An arginine on a helix of the bacterial Holliday junction resolvase sits where both chains of a designed antibody Fv meet their target. The site runs from that helix through a short loop and onto neighboring strands. All structures and binding effects described here come from a predictive model, not from laboratory measurement.

Target sequence: MNKKAKGNRNEYKTMRLLESVGYECFRMAASKGAFDVIAVSPSDVLLIQVKSNRFPSSLEMETIKAFECPINARKLIHVWQDRKRLPVVKEV

Starting Fv: VH: EVQLVESGGGLVQPGGSLRLSCAASGFTFSSYRMNWVRQAPGKGLEWVGQIRTGTQPTTTHYAESVKGRFTISRDDSKNSLYLQMNSLKTEDTAVYYCARGPKNSNSLEYWGQGTTVTVSS VL: DIVMTQTPLSLSVTPGQPASISCKSSQSDLPLGVPNRINWVLQKPGQSPQRLIYEISKRASGVPDRFSGSGSGTDFTLKISRVEAEDVGVYYCMQVILDPTFGQGTKLEIK

This is the structural model for those sequences.
């Protein structure tokens, strides 16, 4: 499986996971921002960067940390590892 | 009033097939996830599978115990949910319920009355 | 899969007395950054299941306020402040992450 197809699949895995627990999820149409998935609930918004088998680089982490957002928005990293049913999650 | 009515249960031999239906009314059927849940005699509840809302592509998910044998489908124009059961085993004997869920959660909001499937020789 | 473990499996209660049912989740390394959305389901004798509690503590429409849910992490509780005859049945906890799974059920009987 090529890296682009695996990356897209893992974004859909993140969406499926969050859609099981009360979020409506959207993929970012272009890879311009710090996040791949936005998830909205009645009480909060999740901004998620999705990675395959690694955490974000130090540059990517700086971009995520610098992103300004409302108090009810939370920043998450989902790291999907091969053959794992759930991601490793880190809140930023 | 939300109503879910299952039908199509009956007696079938191991290896056989059966198709269950669930007729829905009182809500916008196409806006909801639909689930099948079963209960073996004297046992607890077991989720069987789910079909998501009808935007293309429609996605289905199945419990491991039924993957490859059961197929869930829906017809939003008829407000109907279906469960096609193939290669039936005696352990598939249960009351089968359809259950409505919201589009963004796996909660089970409303349940039908159930239909009984008996798989025996 | 996430296993949900209920205790007790059977409970006999005098009318008017409280009841408490515990539910524990097997996922110990599952910090999704979101609240766990535990549901409680009641199946009265001869009836289909009905949702009682969703999102840990929210009562479904028409459920009396003597039913309350609580919990966090892996530990969740359903409480009935004053058991009535109509409360008999089997109570299931249910987790909703990915593929829903149910606890074994707790049978509530009137003493």
């Amino acid at each position: 499986m090529n890296k682009k197809a695996k990356g897209n699949r893992n974004e859909y895995k993140t969406m499926r996971l969050l859609e099981s627990v009360g979020y409506e999820c959207f993929r970012m149409a272009a890879s311009k921002g710090a996040f791949d998935v936005i998830a909205v609930s009645p009480s909060d918004v999740l901004l998620i960067q999705v990675k395959s088998n690694r955490f974000p680089s130090s540059l990517e982490m700086e971009t995520i940390k610098a992103f300004e957002c409302p108090i009810n928005a939370r920043k998450l990293i989902h790291v999907w590892q091969d053959r794992k049913r759930l991601p490793v999650v880190k809140e930023v | 009033e939300v109503q879910l009515v299952e039908s199509g249960g009956g007696l079938v031999q191991p290896g056989g097939s059966l198709r269950l239906s669930c007729a829905a009314s009182g809500f916008t059927f196409s806006s909801y996830r639909m689930n099948w849940v079963r209960q073996a005699p004297g046992k607890g509840l077991e989720w069987v599978g789910q079909i998501r809302t009808g935007t293309q592509p429609t996605t289905t998910h199945y419990a491991e115990s039924v993957k490859g044998r059961f197929t869930i489908s829906r017809d939003d124009s008829k407000n109907s949910l279906y469960l096609q059961m193939n290669s039936l085993k005696t352990e598939d004997t249960a009351v089968y319920y359809c259950a409505r869920g919201p589009k963004n959660s796996n909660s089970l909001e409303y349940w039908g009355q159930g239909t009984t499937v008996t798989v025996s020789s | 899969d996430i296993v949900m473990t209920q205790t007790p499996l059977s409970l006999s209660v005098t009318p008017g007395q409280p009841a408490s049912i515990s539910c524990k989740s097997s996922q110990s390394d599952l910090p999704l950054g979101v609240p766990n959305r535990i549901n409680w389901v009641l199946q009265k004798p001869g009836q289909s299941p009905q949702r009682l509690i969703y999102e840990i503590s929210k009562r479904a429409s028409g459920v009396p306020d003597r039913f309350s849910g609580s919990g966090s992490g892996t530990d969740f509780t359903l409480k009935i402040s004053r058991v009535e005859a109509e409360d008999v049945g089997v109570y299931y906890c249910m987790q909703v992450i990915l593929d829903p799974t149910f606890g074994q059920g707790t049978k509530l009987e009137i003493k």

Numbering is sequential along each chain, and binder residues are marked heavy or light. The arginine, target Arg16, touches heavy His61, light Leu98 and light Asp99. Each step mutates the parent sequence, meaning the best design so far, and only improvements are carried forward.

Step 1 changes heavy Asn104 to Tyr, light Leu32 to Ile and light Leu98 to Ser. The asparagine hydrogen-bonds to target Gly22, both leucines rest on target Leu17, and light Leu98 also contacts target Arg16 and Ser20. The binder with these mutations is predicted to be a far weaker hit than the parent sequence. No reliable pose emerges, and the loss cannot be assigned to any single mutation.

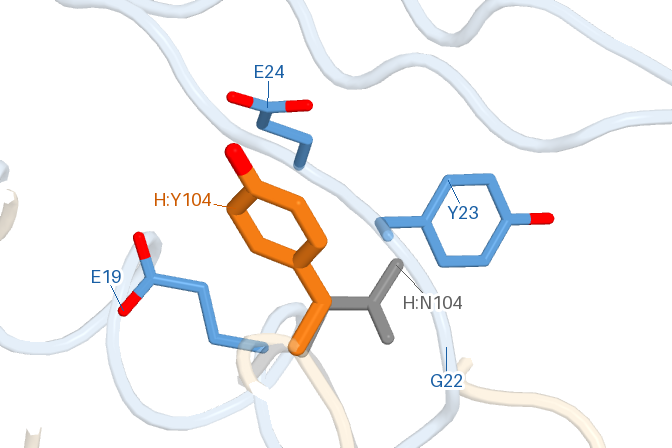
Heavy Asn104 to Tyr, overlaid on the parent pose, with the old side chain gray, the new one orange, and target Glu19, Gly22, Tyr23 and Glu24 blue. These views use one predicted model apiece and draw its polar contacts as dashes; the description keeps to bonds found in a majority of the models.

Step 2 changes light Gly33 to Tyr in CDR-L1, where the glycine backbone hydrogen-bonds to target Arg74. The mutant is expected to bind far less avidly than the parent sequence. Its placement is uncertain, but a rigid aromatic ring may be hard to accommodate against the target's strands.

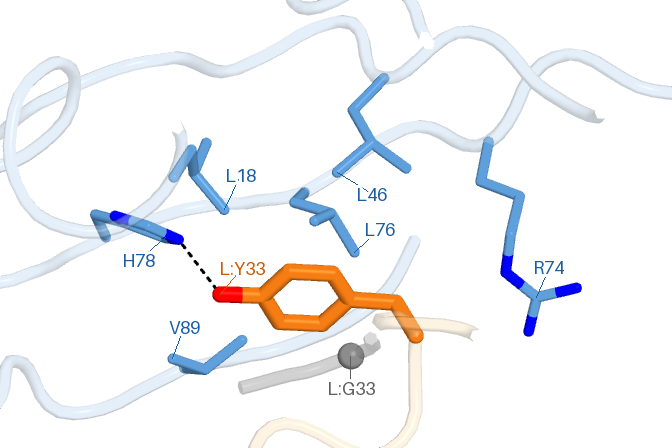
Light Gly33 to Tyr, with target Leu18, Leu46, Arg74, Leu76 and Val89.

Step 3 changes light Gly33 to Asp, at the same backbone contact with target Arg74. Predicted binding after this mutation is sharply reduced, and the complex has no dependable geometry. A short carboxylate may pay heavily for shedding water near the hydrophobic strand residues, even with an arginine nearby.

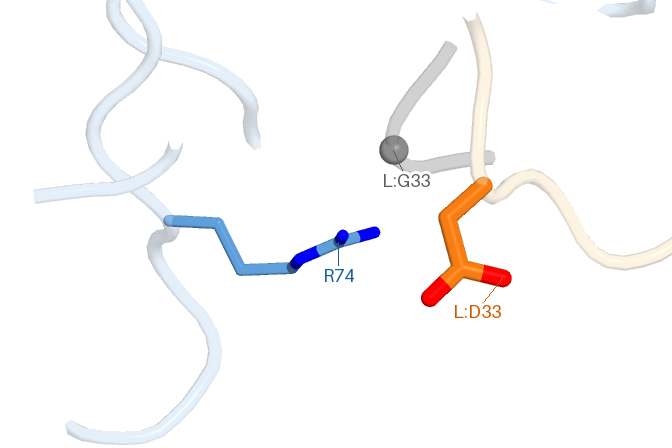
Light Gly33 to Asp, beside target Arg74.

Step 4 changes light Leu30 to Ile, Pro31 to Leu and Val34 to Ala. The leucine has no lasting target contact, the proline grazes target Val89, and the valine lies against target Tyr23. With these in place, modelled binding is much weaker than for the parent sequence. There is no trustworthy pose to inspect, though lost valine packing or a reshaped CDR-L1 could contribute.

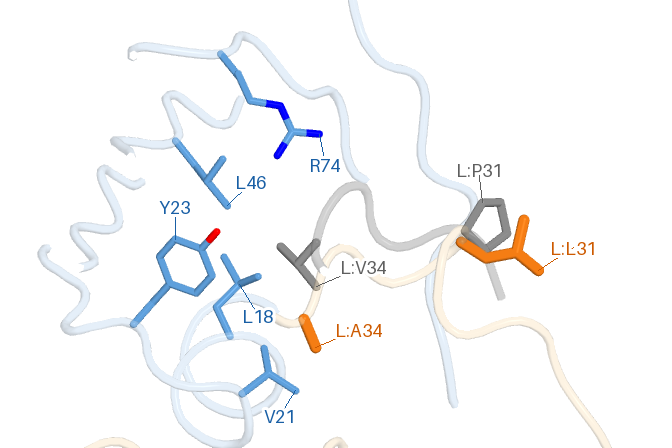
Light Val34 to Ala and Pro31 to Leu, overlaid on the parent pose near target Leu18, Val21 and Tyr23.

Step 5 changes light Leu98 to Asp in CDR-L3. The leucine covers target Arg16 and Leu17 while its backbone hydrogen-bonds to target Ser20. In simulations, the variant is predicted to bind far less favorably than the parent sequence and finds no clear pose. This spot probably needs nonpolar packing more than another charge partner for the arginine.

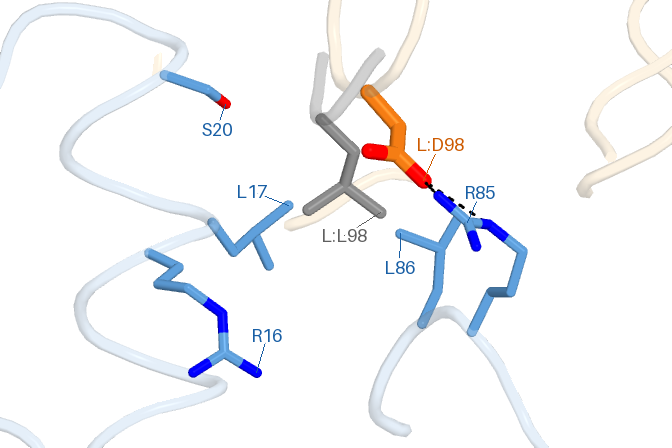
Light Leu98 to Asp, with target Arg16, Leu17 and Ser20.

Step 6 changes light Arg37 to Gly in CDR-L1. The arginine leans on target Val21 and hydrogen-bonds to its backbone. Carrying this mutation, the modelled complex appears much less stable than that of the parent sequence. The new contacts are unresolved, but deleting the side chain plausibly leaves target Val21 uncovered.

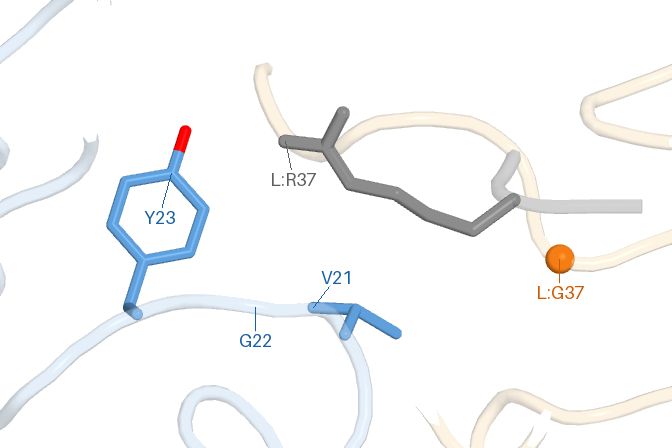
Light Arg37 to Gly, with target Val21, Gly22 and Tyr23.

Step 7 changes light Pro31 to Asn, Pro35 to Lys and Arg37 to Gln. The prolines brush target Val89 and Tyr23 respectively, and the arginine holds target Val21. This binder is predicted to be a weaker hit than the parent sequence, with no well-defined pose. Losing two prolines may loosen the loop, although their effect cannot be separated from the glutamine's.

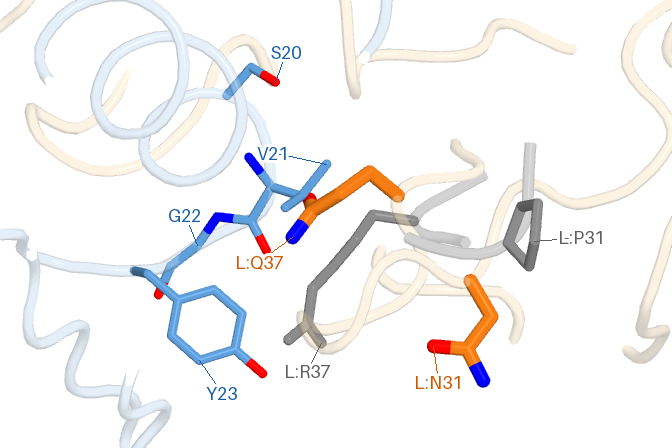
Light Arg37 to Gln and Pro31 to Asn, overlaid on the parent pose near target Ser20 through Tyr23.

Step 8 changes light Pro31 to Leu, Val34 to Asp and Leu98 to Tyr. The proline skims target Val89, the valine meets target Tyr23, and the leucine sits on target Arg16 and Leu17. By prediction, the mutant should bind far less avidly than the parent sequence. Without a credible pose, the charge and the larger ring at two aliphatic contacts are only suspects.

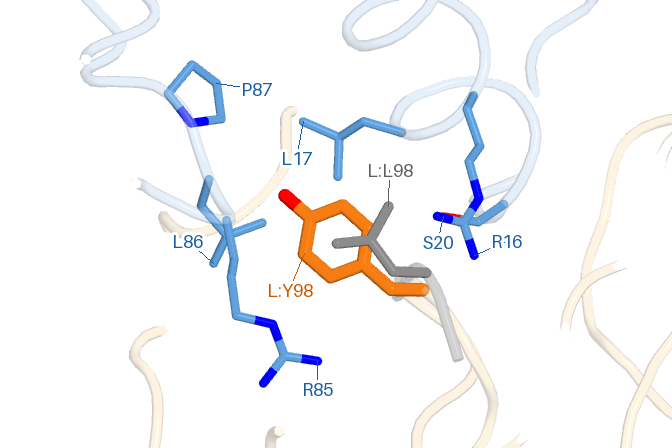
Light Leu98 to Tyr, overlaid on the parent pose near target Arg16, Leu17 and Leu86.

Step 9 changes light Leu32 to Glu, replacing a CDR-L1 contact with target Leu17. Predicted binding after this mutation is essentially unchanged, so the leucine stays. The glutamate forms a salt bridge with target Arg74 but approaches the like charge of target Glu91. Light Pro31 gains packing against target Leu86 and Val89, light Val34 trades target Tyr23 for Leu17, and light Gly33 loses its hydrogen bond. The gains and losses seem to cancel.

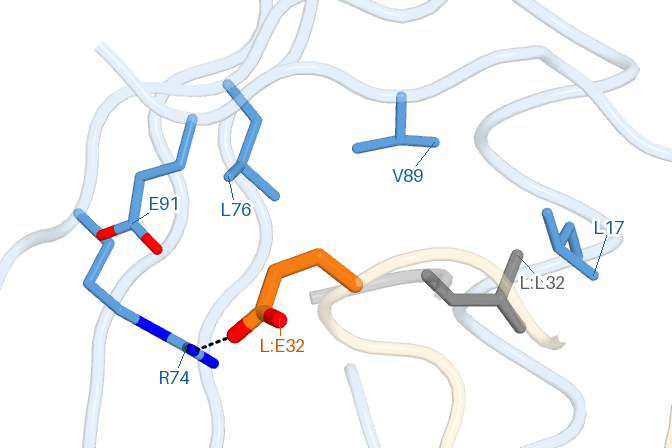
Light Leu32 to Glu, with target Leu17, Arg74 and Glu91.

Step 10 changes light Leu98 to Thr, over target Arg16 and Leu17. With threonine in place, computed binding is far weaker than for the parent sequence, and the Fv cannot be placed reliably. A shorter, more polar side chain that branches close to the backbone probably cannot cover the surface that leucine does.

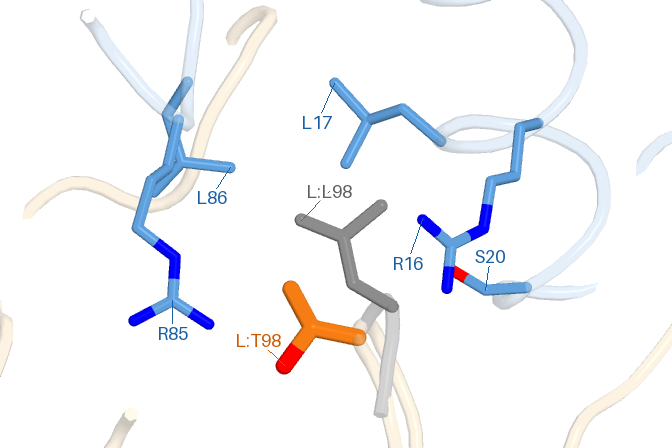
Light Leu98 to Thr, overlaid on the parent pose near target Arg16, Leu17 and Ser20.

Step 11 changes light Arg37 to His, at the packing contact and hydrogen bond with target Val21. In simulations, the variant is predicted to bind more favorably than the parent sequence and takes its place. Histidine keeps the packing without the hydrogen bond. A compact, largely neutral ring may cover the valine at a lower cost than a flexible, charged arginine.

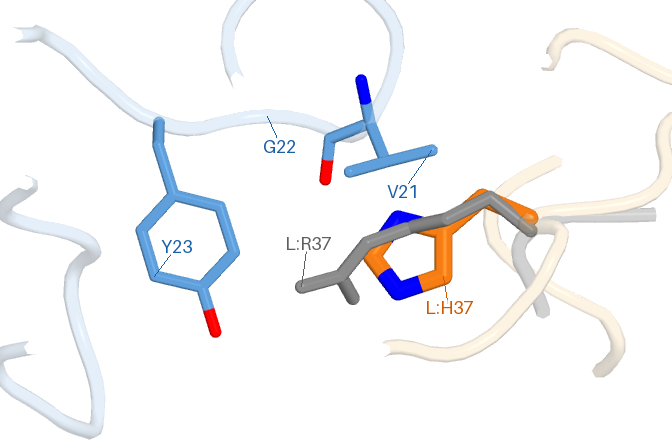
Light Arg37 to His, with target Val21, Gly22 and Tyr23.

Step 12 changes heavy Ser105 to Gly in CDR-H3, where the serine makes a backbone-to-backbone hydrogen bond with target Glu19. Carrying glycine, the modelled complex appears more stable than that of the parent sequence, and the mutation is kept. That bond persists, while heavy Arg33 loses its bond to the target Glu19 backbone and heavy Asn104 loses its backbone pairing with target Gly22. These contacts do not explain the gain; glycine may simply ease the loop's turn.

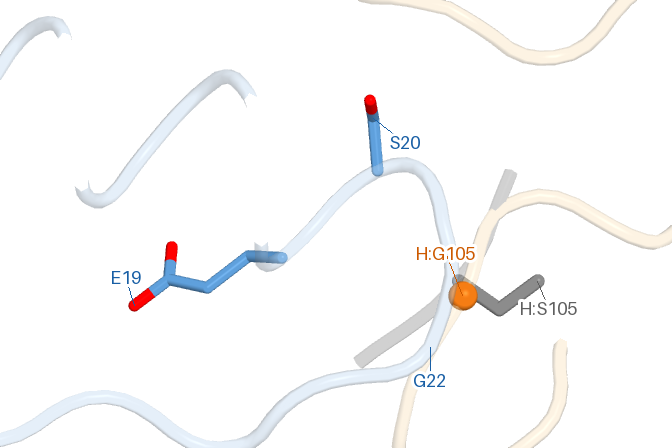
Heavy Ser105 to Gly, with target Glu19, Ser20 and Gly22.

Step 13 changes heavy Asn104 to Arg, light Pro31 to Asp and light Gly33 to Lys. The asparagine lies against target Gly22 and Tyr23, the proline grazes target Val89, and the glycine backbone bonds to target Arg74. This binder is predicted to be a stronger hit than the parent sequence, so all three mutations carry forward.

Heavy Arg104 still touches target Gly22, and light Asp31 remains marginal. Light Lys33 keeps the backbone bond and stretches across target Leu76, Val89 and Glu91. Elsewhere, the light Val96 backbone gains a hydrogen bond to target Ser20, and light Leu32 loses contact with target Leu86. Lysine's flexible hydrocarbon stem and positive tip may suit this hydrophobic, acid-edged patch better than tyrosine or aspartate, but no variant isolates its contribution.

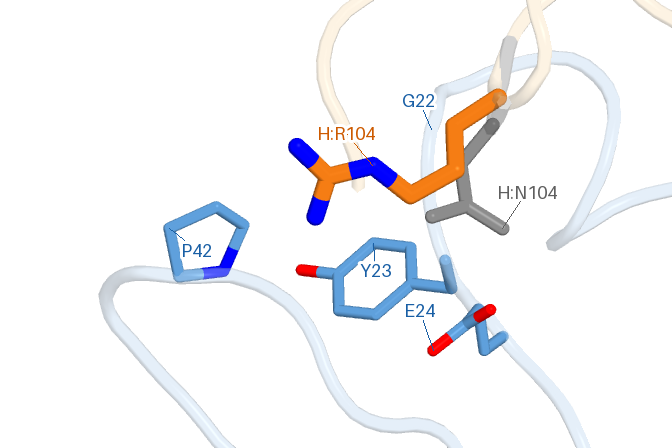
Heavy Asn104 to Arg, with target Gly22, Tyr23, Glu24 and Pro42.

Step 14 changes light Val34 to Thr, Pro35 to Val and Asp99 to Ser. The valine now nestles against target Leu18 and Val21, the proline brushes target Val21, and the aspartate forms salt bridges with target Arg16 and Arg85. The mutant is expected to bind far less avidly than the parent sequence. Light Thr34 contacts target Arg74 and Leu76, and light Val35 meets target Val21, but light Ser99 has no steady partner. Heavy His61 also loses target Arg16, and light Lys33 loses target Leu76. The missing salt bridges are a plausible cause, though the CDR-L1 mutations may share responsibility.

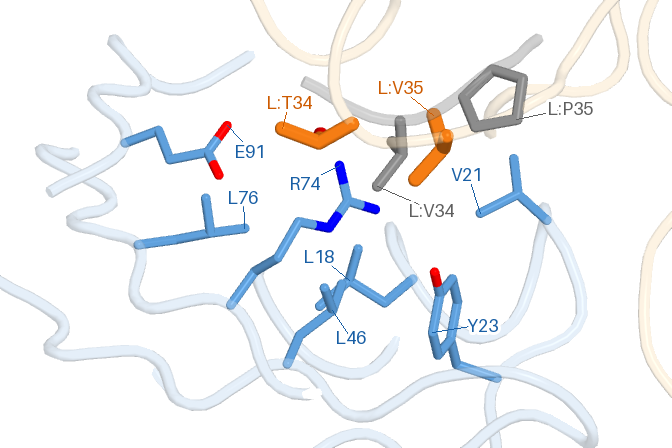
Light Val34 to Thr and Pro35 to Val, with target Leu18, Val21, Arg74 and Leu76.

Step 15 changes light Val96 to His in CDR-L3, where the valine backbone bonds to target Ser20. Predicted binding after this mutation is greatly reduced. Histidine retains that bond and adds one to the serine's backbone, but light Val34 comes away from target Leu18. The larger ring may disturb neighboring packing at a cost that the added bond cannot repay.

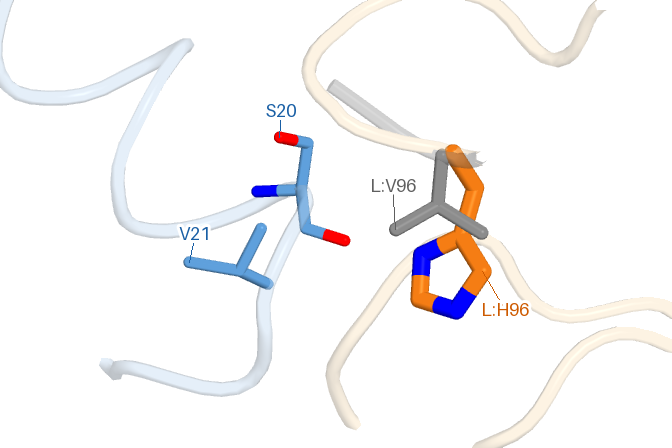
Light Val96 to His, with target Ser20 and Val21.

Step 16 changes heavy Pro57 to Gly, at a CDR-H2 position with no persistent target contact. With glycine in place, computed binding is about the same as for the parent sequence, which is retained. Glycine does not engage the target either, suggesting that rigidity here matters little.

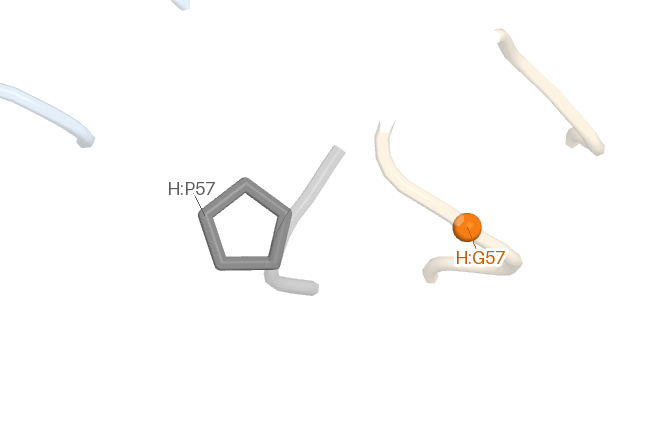
Heavy Pro57 to Gly, with the parent overlaid on the new pose and no target residue close enough to draw.

Step 17 changes heavy Arg33 to Gln in CDR-H1, where the arginine now only just reaches target Glu19. In simulations, the variant is predicted to bind about as favorably as the parent sequence and is not adopted. Glutamine makes no lasting contact, so the arginine's light touch probably adds little.

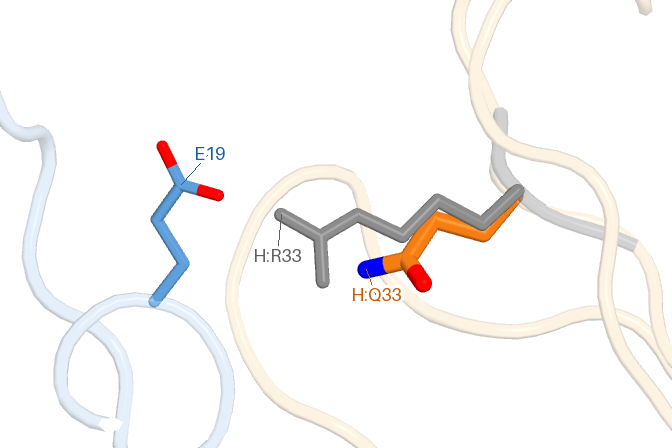
Heavy Arg33 to Gln, near target Glu19.

Step 18 changes heavy Arg52 to Leu, Thr53 to Ser and Pro57 to Gly. Of these CDR-H2 residues, only the arginine engages the target, through a salt bridge with Glu19. Carrying all three, the modelled complex appears about as stable as that of the parent sequence, which stays. None of the new residues holds the target, so the bridge seems dispensable in this combination, perhaps because water competes well for both charges.

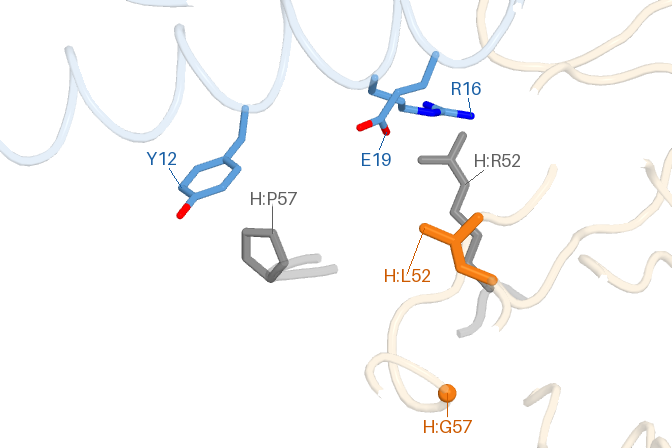
Heavy Arg52 to Leu and Pro57 to Gly, with target Tyr12, Arg16 and Glu19.

The best design overall comes from step 13 and is predicted to bind far better than the start, with a confidently modelled interface. It combines heavy Asn104 to Arg and Ser105 to Gly with light Pro31 to Asp, Gly33 to Lys and Arg37 to His.

Final Fv: VH: EVQLVESGGGLVQPGGSLRLSCAASGFTFSSYRMNWVRQAPGKGLEWVGQIRTGTQPTTTHYAESVKGRFTISRDDSKNSLYLQMNSLKTEDTAVYYCARGPKRGNSLEYWGQGTTVTVSS VL: DIVMTQTPLSLSVTPGQPASISCKSSQSDLDLKVPNHINWVLQKPGQSPQRLIYEISKRASGVPDRFSGSGSGTDFTLKISRVEAEDVGVYYCMQVILDPTFGQGTKLEIK

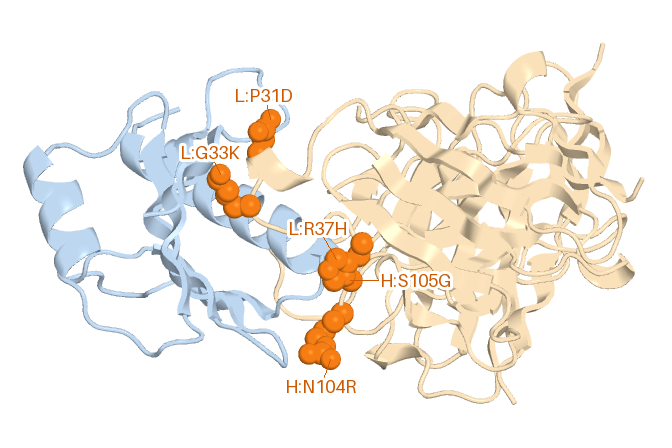
The final complex, with the target pale blue, the binder pale orange and the side chains that differ from the start as orange spheres.

Against this target, the predictions favor nonpolar cover for the helix: light Leu98 on target Arg16 and Leu17, light Val34 on target Leu18 and Val21, and a compact light His37 on target Val21. Backbone hydrogen bonds from heavy Gly105 and Asn106 and light Val96 and Leu98 hold target Glu19 and Ser20. On the evidence of combined mutations, the predictions also favor an acidic light Asp99 between target Arg16 and Arg85, and a long, positive light Lys33 across the strands.

Heavy positions 33, 52, 53 and 57 appear tolerant of the changes tried, as does light position 32 of glutamate. The predictions disfavor short polar residues at light 98, tyrosine or aspartate at light 33, glycine at light 37 and histidine at light 96. Preserving close packing appears to matter more here than adding a hydrogen bond.